# Tuning a minibinder against an antibiotic biosynthesis monooxygenase

The target is an antibiotic biosynthesis monooxygenase from Bacteroidota.

Target sequence, possibly a single domain: MLIRIAEVEIAADYLNAYKKILQEEAEATVRLEPGVITIFPMYQKENLNHIRILEIYANQEAYAAHLKTPHFLKYKTSTQKMVKSLKLVDMQALDADLMNKIFLKLKL

Starting minibinder: SLEEELEIAKQNLKSAKQEKKYLIENAGPIYEKEDAEDKEGKKYYLEVKSQLEEDIADLEELIEELEEALQ

A model of the two together, with the target as the first chain:
């Protein structure tokens, strides 16, 4: 399992456009790619242009497949001028076997 | 401050180089072929690659200017 947090700062003029594009990309990614466990976009409540994206891939091959998809590539080209800074932070689950139990109660 | 701007530029450069490396390693074998089947995907791939190359060049220039200003 490969886990990453993308730390993104968005230019203020593009925030609404970026959030829409990111939500559409996150939904498409999870729907179209069985190897993508989640793309979970979040924003800092007190600083709305600071985005955090939790990304969980089944393995390295799933991540490689994601980078080849036209929808991801289109997302990158569409949002390039909107992003002021990007930091990709590799993460490790404390206990990956517990994730099913932790997410069992998610209802929206 | 100029020091804060320099650190942001360096982080952005590191990220752009990392993204370019991942893009080429993972998508390059599919899309840089002469006979790539997915024309739309190839278009986006080449556009992302070009944007990253331009960003890297611009950031390297900006970093050089900021380092010179801080001397």

All structures and binding effects here are computed predictions, not measurements.

## Step 1: E47G

E47, on the binder's second helix, rests against the target's T77. The prediction for E47G is that binding goes down, so the starting design remains the incumbent, the best so far.

The variant cannot be placed reliably on the target, leaving its contacts unknown. Glycine removes the side chain and may also destabilize the helix.

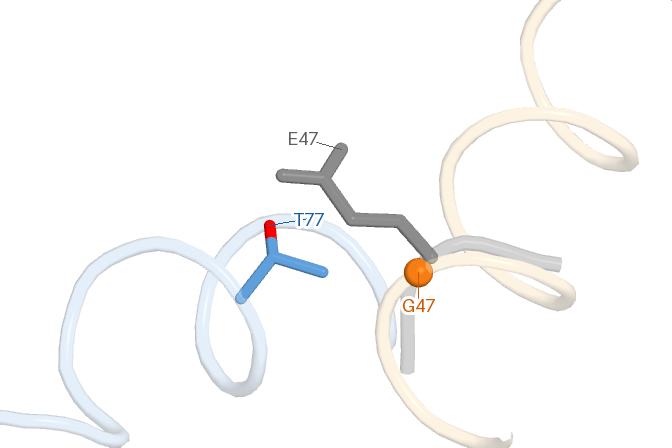
E47G near the target's T77, with the old side chain in gray, the new one in orange and target residues in blue. The close-ups each come from a single predicted structure, whose polar contacts are dashed; only those that persist from model to model count as bonds in the text.

## Step 2: Y22E

Y22, on the binder's first helix, leans on the target's Y63. The Y22E variant is expected to bind far more strongly than the incumbent, and replaces it.

Glutamate stays against Y63, hydrogen-bonds to it and forms a salt bridge with the target's R4. These polar partners may explain the gain, though shedding the bulky ring could also matter.

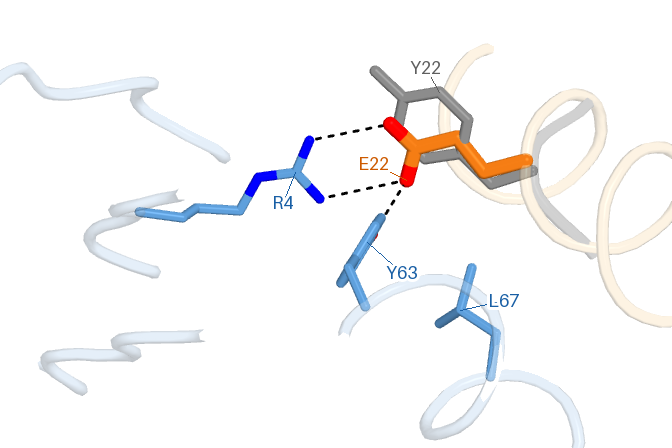
Y22E with the target's R4, Y63 and L67.

## Step 3: N26V

A turn further along, the binder's N26 touches the target's A64 and L67. The predicted effect of N26V is unfavorable for binding, so asparagine stays.

Valine keeps those contacts and adds the target's K68, while binder E19 picks up target L88. The added contacts don't explain the loss; perhaps branching so near the backbone suits this helical site poorly.

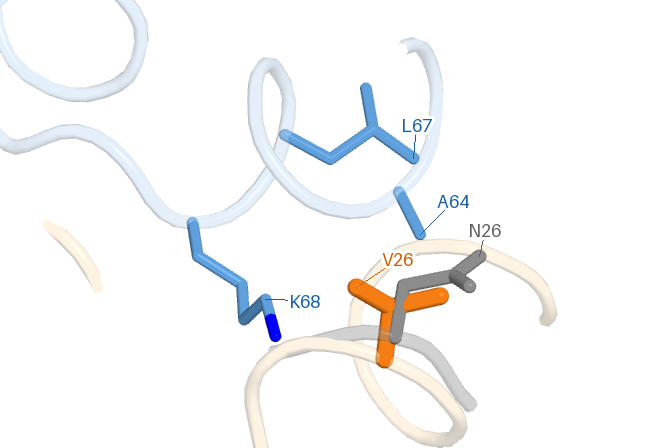
N26V with the target's A64, L67 and K68.

## Step 4: Q18D

The binder's Q18, in the first helix, lies against the target's L88. Carrying Q18D, the binder is predicted to hold the target more weakly than the incumbent does, and the mutation is dropped.

Aspartate finds no lasting partner, and binder S15 no longer nestles against target L86. The shorter side chain probably lacks the reach.

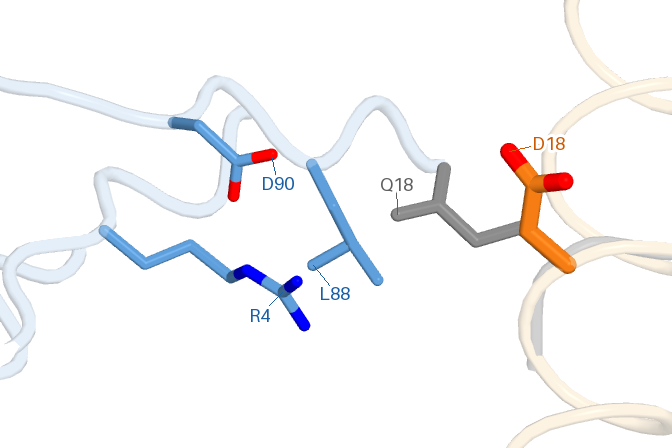
Q18D with the target's R4, L88 and D90.

## Step 5: S15T and N26A

In the first helix, S15 touches the target's L86 and hydrogen-bonds to its backbone, while N26 meets the target's A64 and L67. The call for S15T with N26A: predicted binding is up, and both join the incumbent.

Threonine preserves serine's interactions and reaches the target's L88. Alanine keeps asparagine's contacts with a smaller, helix-friendly side chain. Either could help, and this step cannot separate them.

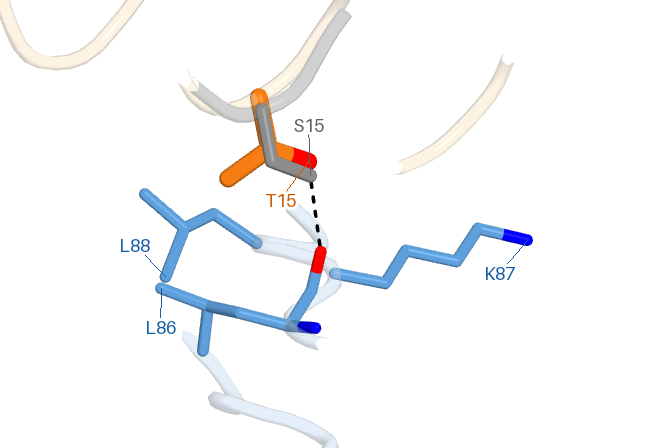
S15T with the target's L86, K87 and L88.

## Step 6: Y45N

The binder's Y45, on the second helix, only grazes the target's L73. The Y45N variant is expected to bind far more weakly than the incumbent and is set aside.

Asparagine grazes L73 too, so the contacts offer no explanation. The ring may instead support the binder's own fold.

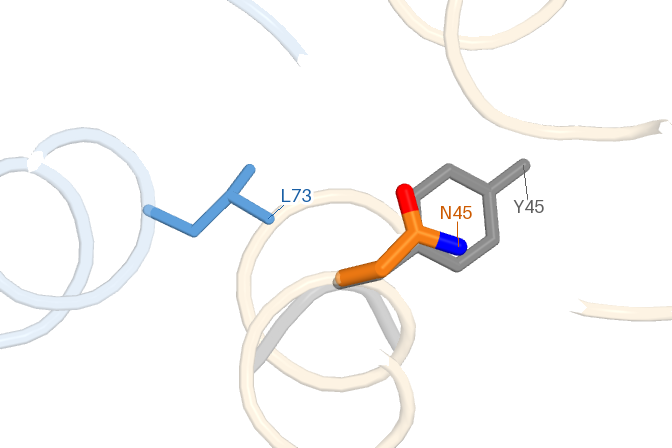
Y45N with the target's L73.

## Step 7: E22V and Q51L

The binder's E22 bonds with the target's R4 and Y63, and Q51, on the second helix, touches the target's Q80. The computed effect of E22V with Q51L is roughly neutral for binding, so the incumbent stands.

V22 trades its polar partners for the target's L67. L51 meets the target's T77 and Q80, and binder Y44 also reaches T77. Nonpolar contact may substitute for the lost bonds, or one mutation may offset the other.

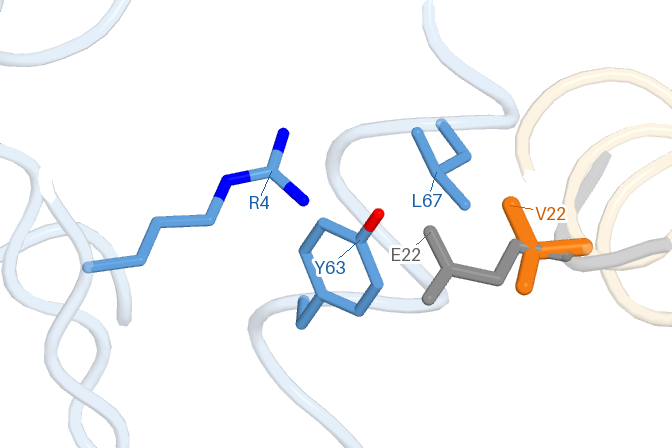
E22V with the target's R4, Y63 and L67.

## Step 8: I8V and Q51M

Early in the first helix, I8 just brushes the target's S85, while binder Q51 sits against target Q80. With I8V and Q51M, the modelled interaction about matches the incumbent's, and neither is kept.

V8 remains peripheral, and M51 touches the target's T77 and Q80. Again, a nonpolar residue at 51 brings no evident benefit, though again it has company.

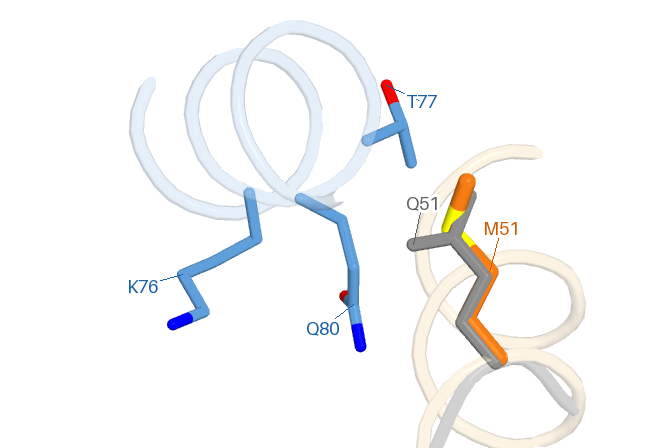
Q51M with the target's K76, T77 and Q80.

## Step 9: A26F and Y31Q

The binder's A26 faces the target's A64 and L67. Y31, on the same helix, lies against the target's K68 and L73 and hydrogen-bonds to the K68 backbone. The prediction for A26F with Y31Q is that binding falls sharply, so both are discarded.

F26 adds the target's Y63, and binder E40 meets target P70. Q31 retains only the hydrogen bond. Crowding at 26, the missing ring at 31, or both could be responsible.

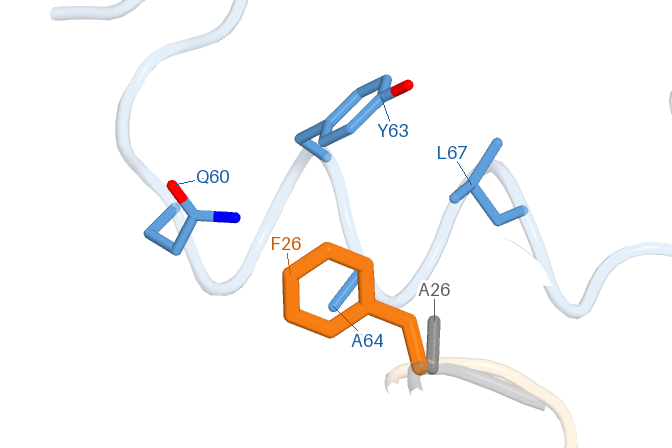
A26F with the target's Q60, Y63, A64 and L67.

## Step 10: V48Y

V48, in the binder's second helix, contacts the target's L73 and K76. The V48Y variant is expected to bind more strongly, and becomes the incumbent.

Tyrosine gives up L73 but stays on K76, and binder Q51 gains a hydrogen bond to the backbone of target T77. The ring plausibly offers a broader surface for lysine's long hydrocarbon stem.

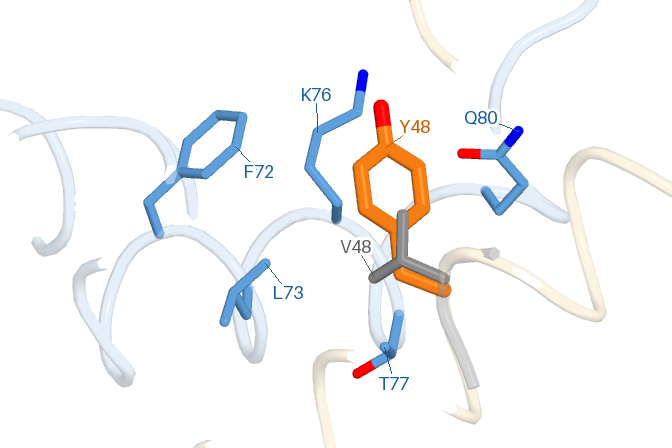
V48Y with the target's F72, L73, K76, T77 and Q80.

## Step 11: Y44K and Y48W

On the second helix, Y44 covers the target's L73, K74 and T77, and Y48 rests on its K76. The predicted effect of Y44K with Y48W is strongly unfavorable, so both tyrosines stay.

K44 loses T77, while W48 spreads across the target's L73, K76, T77 and Q80. Binder Y31 parts from L73, and binder Q51 loses its hydrogen bond to T77. Lysine may be repelled by K74, or tryptophan may displace its neighbors; neither is tested alone.

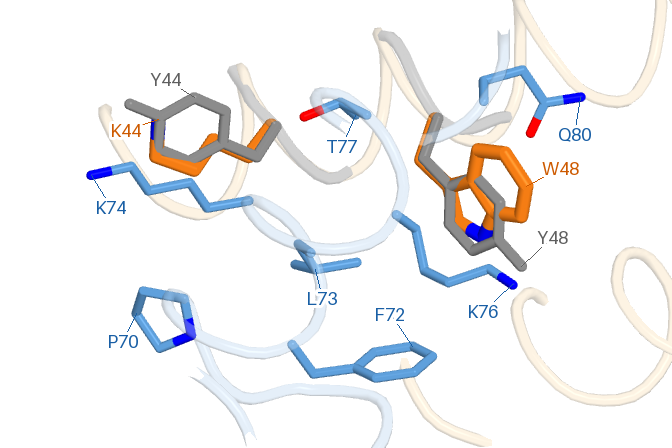
Y44K and Y48W with target residues including L73, K74, K76, T77 and Q80.

## Step 12: T15Y

The binder's T15 touches the target's L86 and L88 and hydrogen-bonds to the L86 backbone. Carrying T15Y, the binder is predicted to bind about as well as the incumbent, which stays.

Tyrosine loses that bond but lies along the target's L86, K87 and L88. Binder Q11 now bonds to the L86 backbone and binder E19 touches L86, which may compensate.

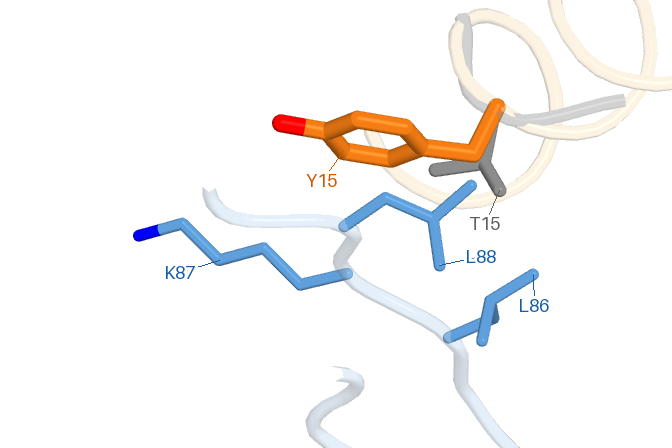
T15Y with the target's L86, K87 and L88.

## Step 13: T15W

The same threonine, beside the target's L86 and L88, now becomes tryptophan. The call for T15W: predicted binding is down, and threonine remains.

Tryptophan touches the same residues as tyrosine, and binder Q11 again takes over the backbone bond, but binder E19 gains nothing. The larger ring may be harder to accommodate against this strand.

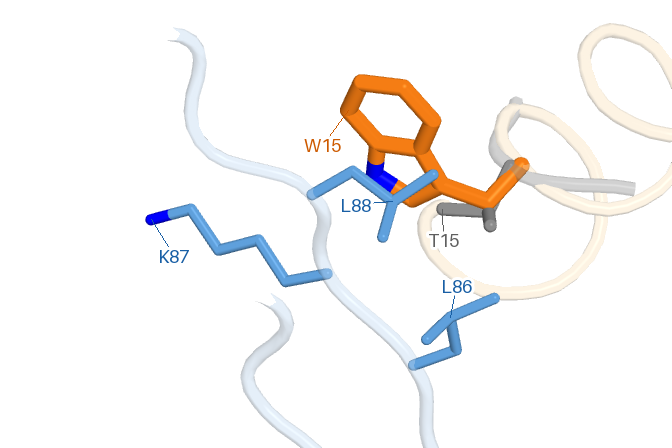
T15W with the target's L86, K87 and L88.

## Step 14: E22Y

The binder's E22 forms a salt bridge with the target's R4 and a hydrogen bond with its Y63. The E22Y reversion is expected to bind more weakly than the incumbent and is not kept.

Tyrosine still touches Y63 but makes neither bond. As in step 2, glutamate seems the better match for this polar patch.

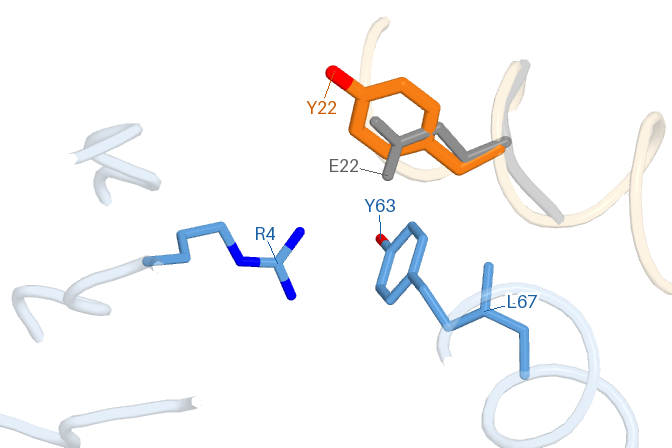
E22Y with the target's R4, Y63 and L67.

## Step 15: T15S

T15S removes a methyl group from the binder residue touching the target's L86 and L88. Its computed effect on binding is about neutral, leaving the incumbent unchanged.

Serine loses L88 but keeps L86 and the backbone bond, and binder E19 gains contact with L86. The methyl looks dispensable, which points to N26A as the likelier source of the gain in step 5.

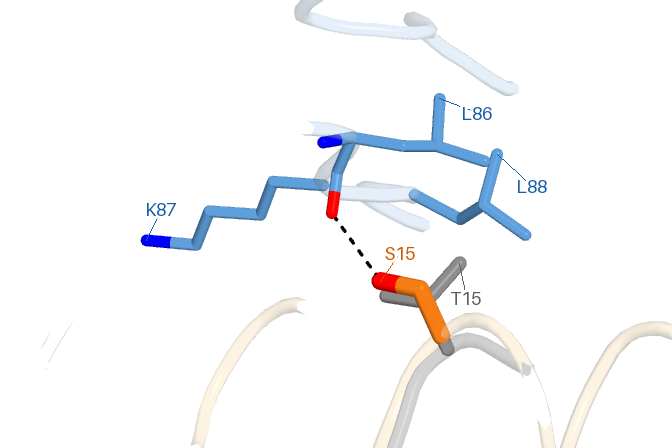
T15S with the target's L86, K87 and L88.

## Step 16: Y48Q

The binder's Y48 lies along the target's K76. With Y48Q, the modelled interaction is far weaker than the incumbent's, so tyrosine is retained.

Glutamine still reaches K76, and binder E19 picks up target L88, so the contacts alone don't explain the drop. A flexible amide probably cannot replace the ring's broad, rigid surface.

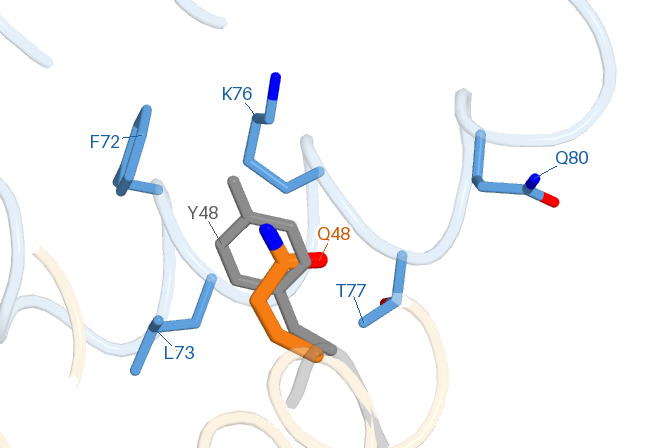
Y48Q with the target's F72, L73, K76, T77 and Q80.

## Step 17: Y44D

The binder's Y44 spans the target's L73, K74 and T77. The prediction for Y44D is that binding goes down, and the incumbent holds.

Aspartate keeps only L73, although binder Y48 gains target F72. No salt bridge to K74 appears, suggesting that coverage matters more here than an opposite charge.

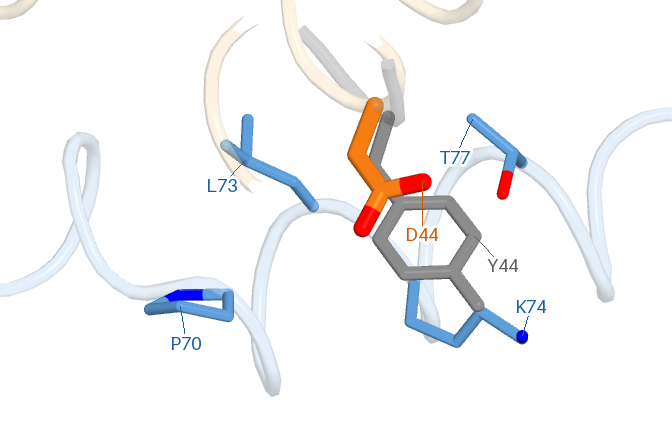
Y44D with the target's P70, L73, K74 and T77.

## The final design

The best design carries S15T, Y22E, N26A and V48Y. It is predicted to bind far better than the start, and its interface is modelled with confidence.

Final sequence: SLEEELEIAKQNLKTAKQEKKELIEAAGPIYEKEDAEDKEGKKYYLEYKSQLEEDIADLEELIEELEEALQ

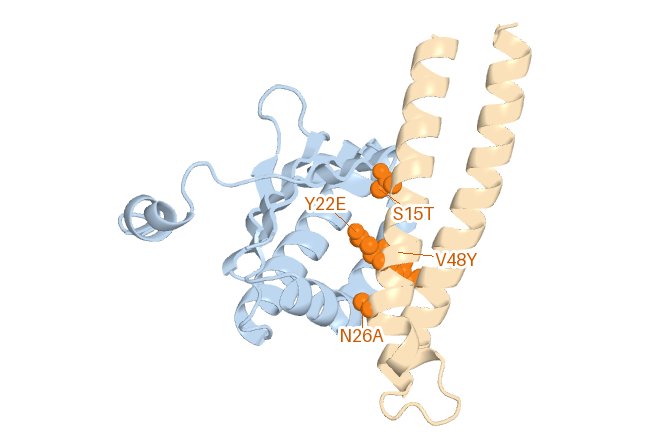
The final complex, with the target in pale blue, the binder in pale orange and side chains that differ from the start as orange spheres.

## What this target wants from a binder

On the binder's first helix, the predictions favor glutamate over tyrosine at 22, facing the target's R4 and Y63, though valine is tolerated alongside Q51L. They lean toward a small alanine at 26 and prefer glutamine to aspartate at 18. At 15, serine or threonine bonds to the target's L86 backbone, and tyrosine does about as well. Binder E19 pairs with target K76 and binder N12 bonds to the target's backbone, but neither is varied.

On the second helix, the predictions favor tyrosines: Y44 over the target's L73, K74 and T77, Y48 along its K76, and Y45 despite minimal contact.

They argue against swapping those rings for smaller polar side chains, and against glycine at 47, valine at 26 and tryptophan at 15. A26F with Y31Q and Y44K with Y48W are also best avoided as pairs. Touching more of the target does not by itself improve predicted binding.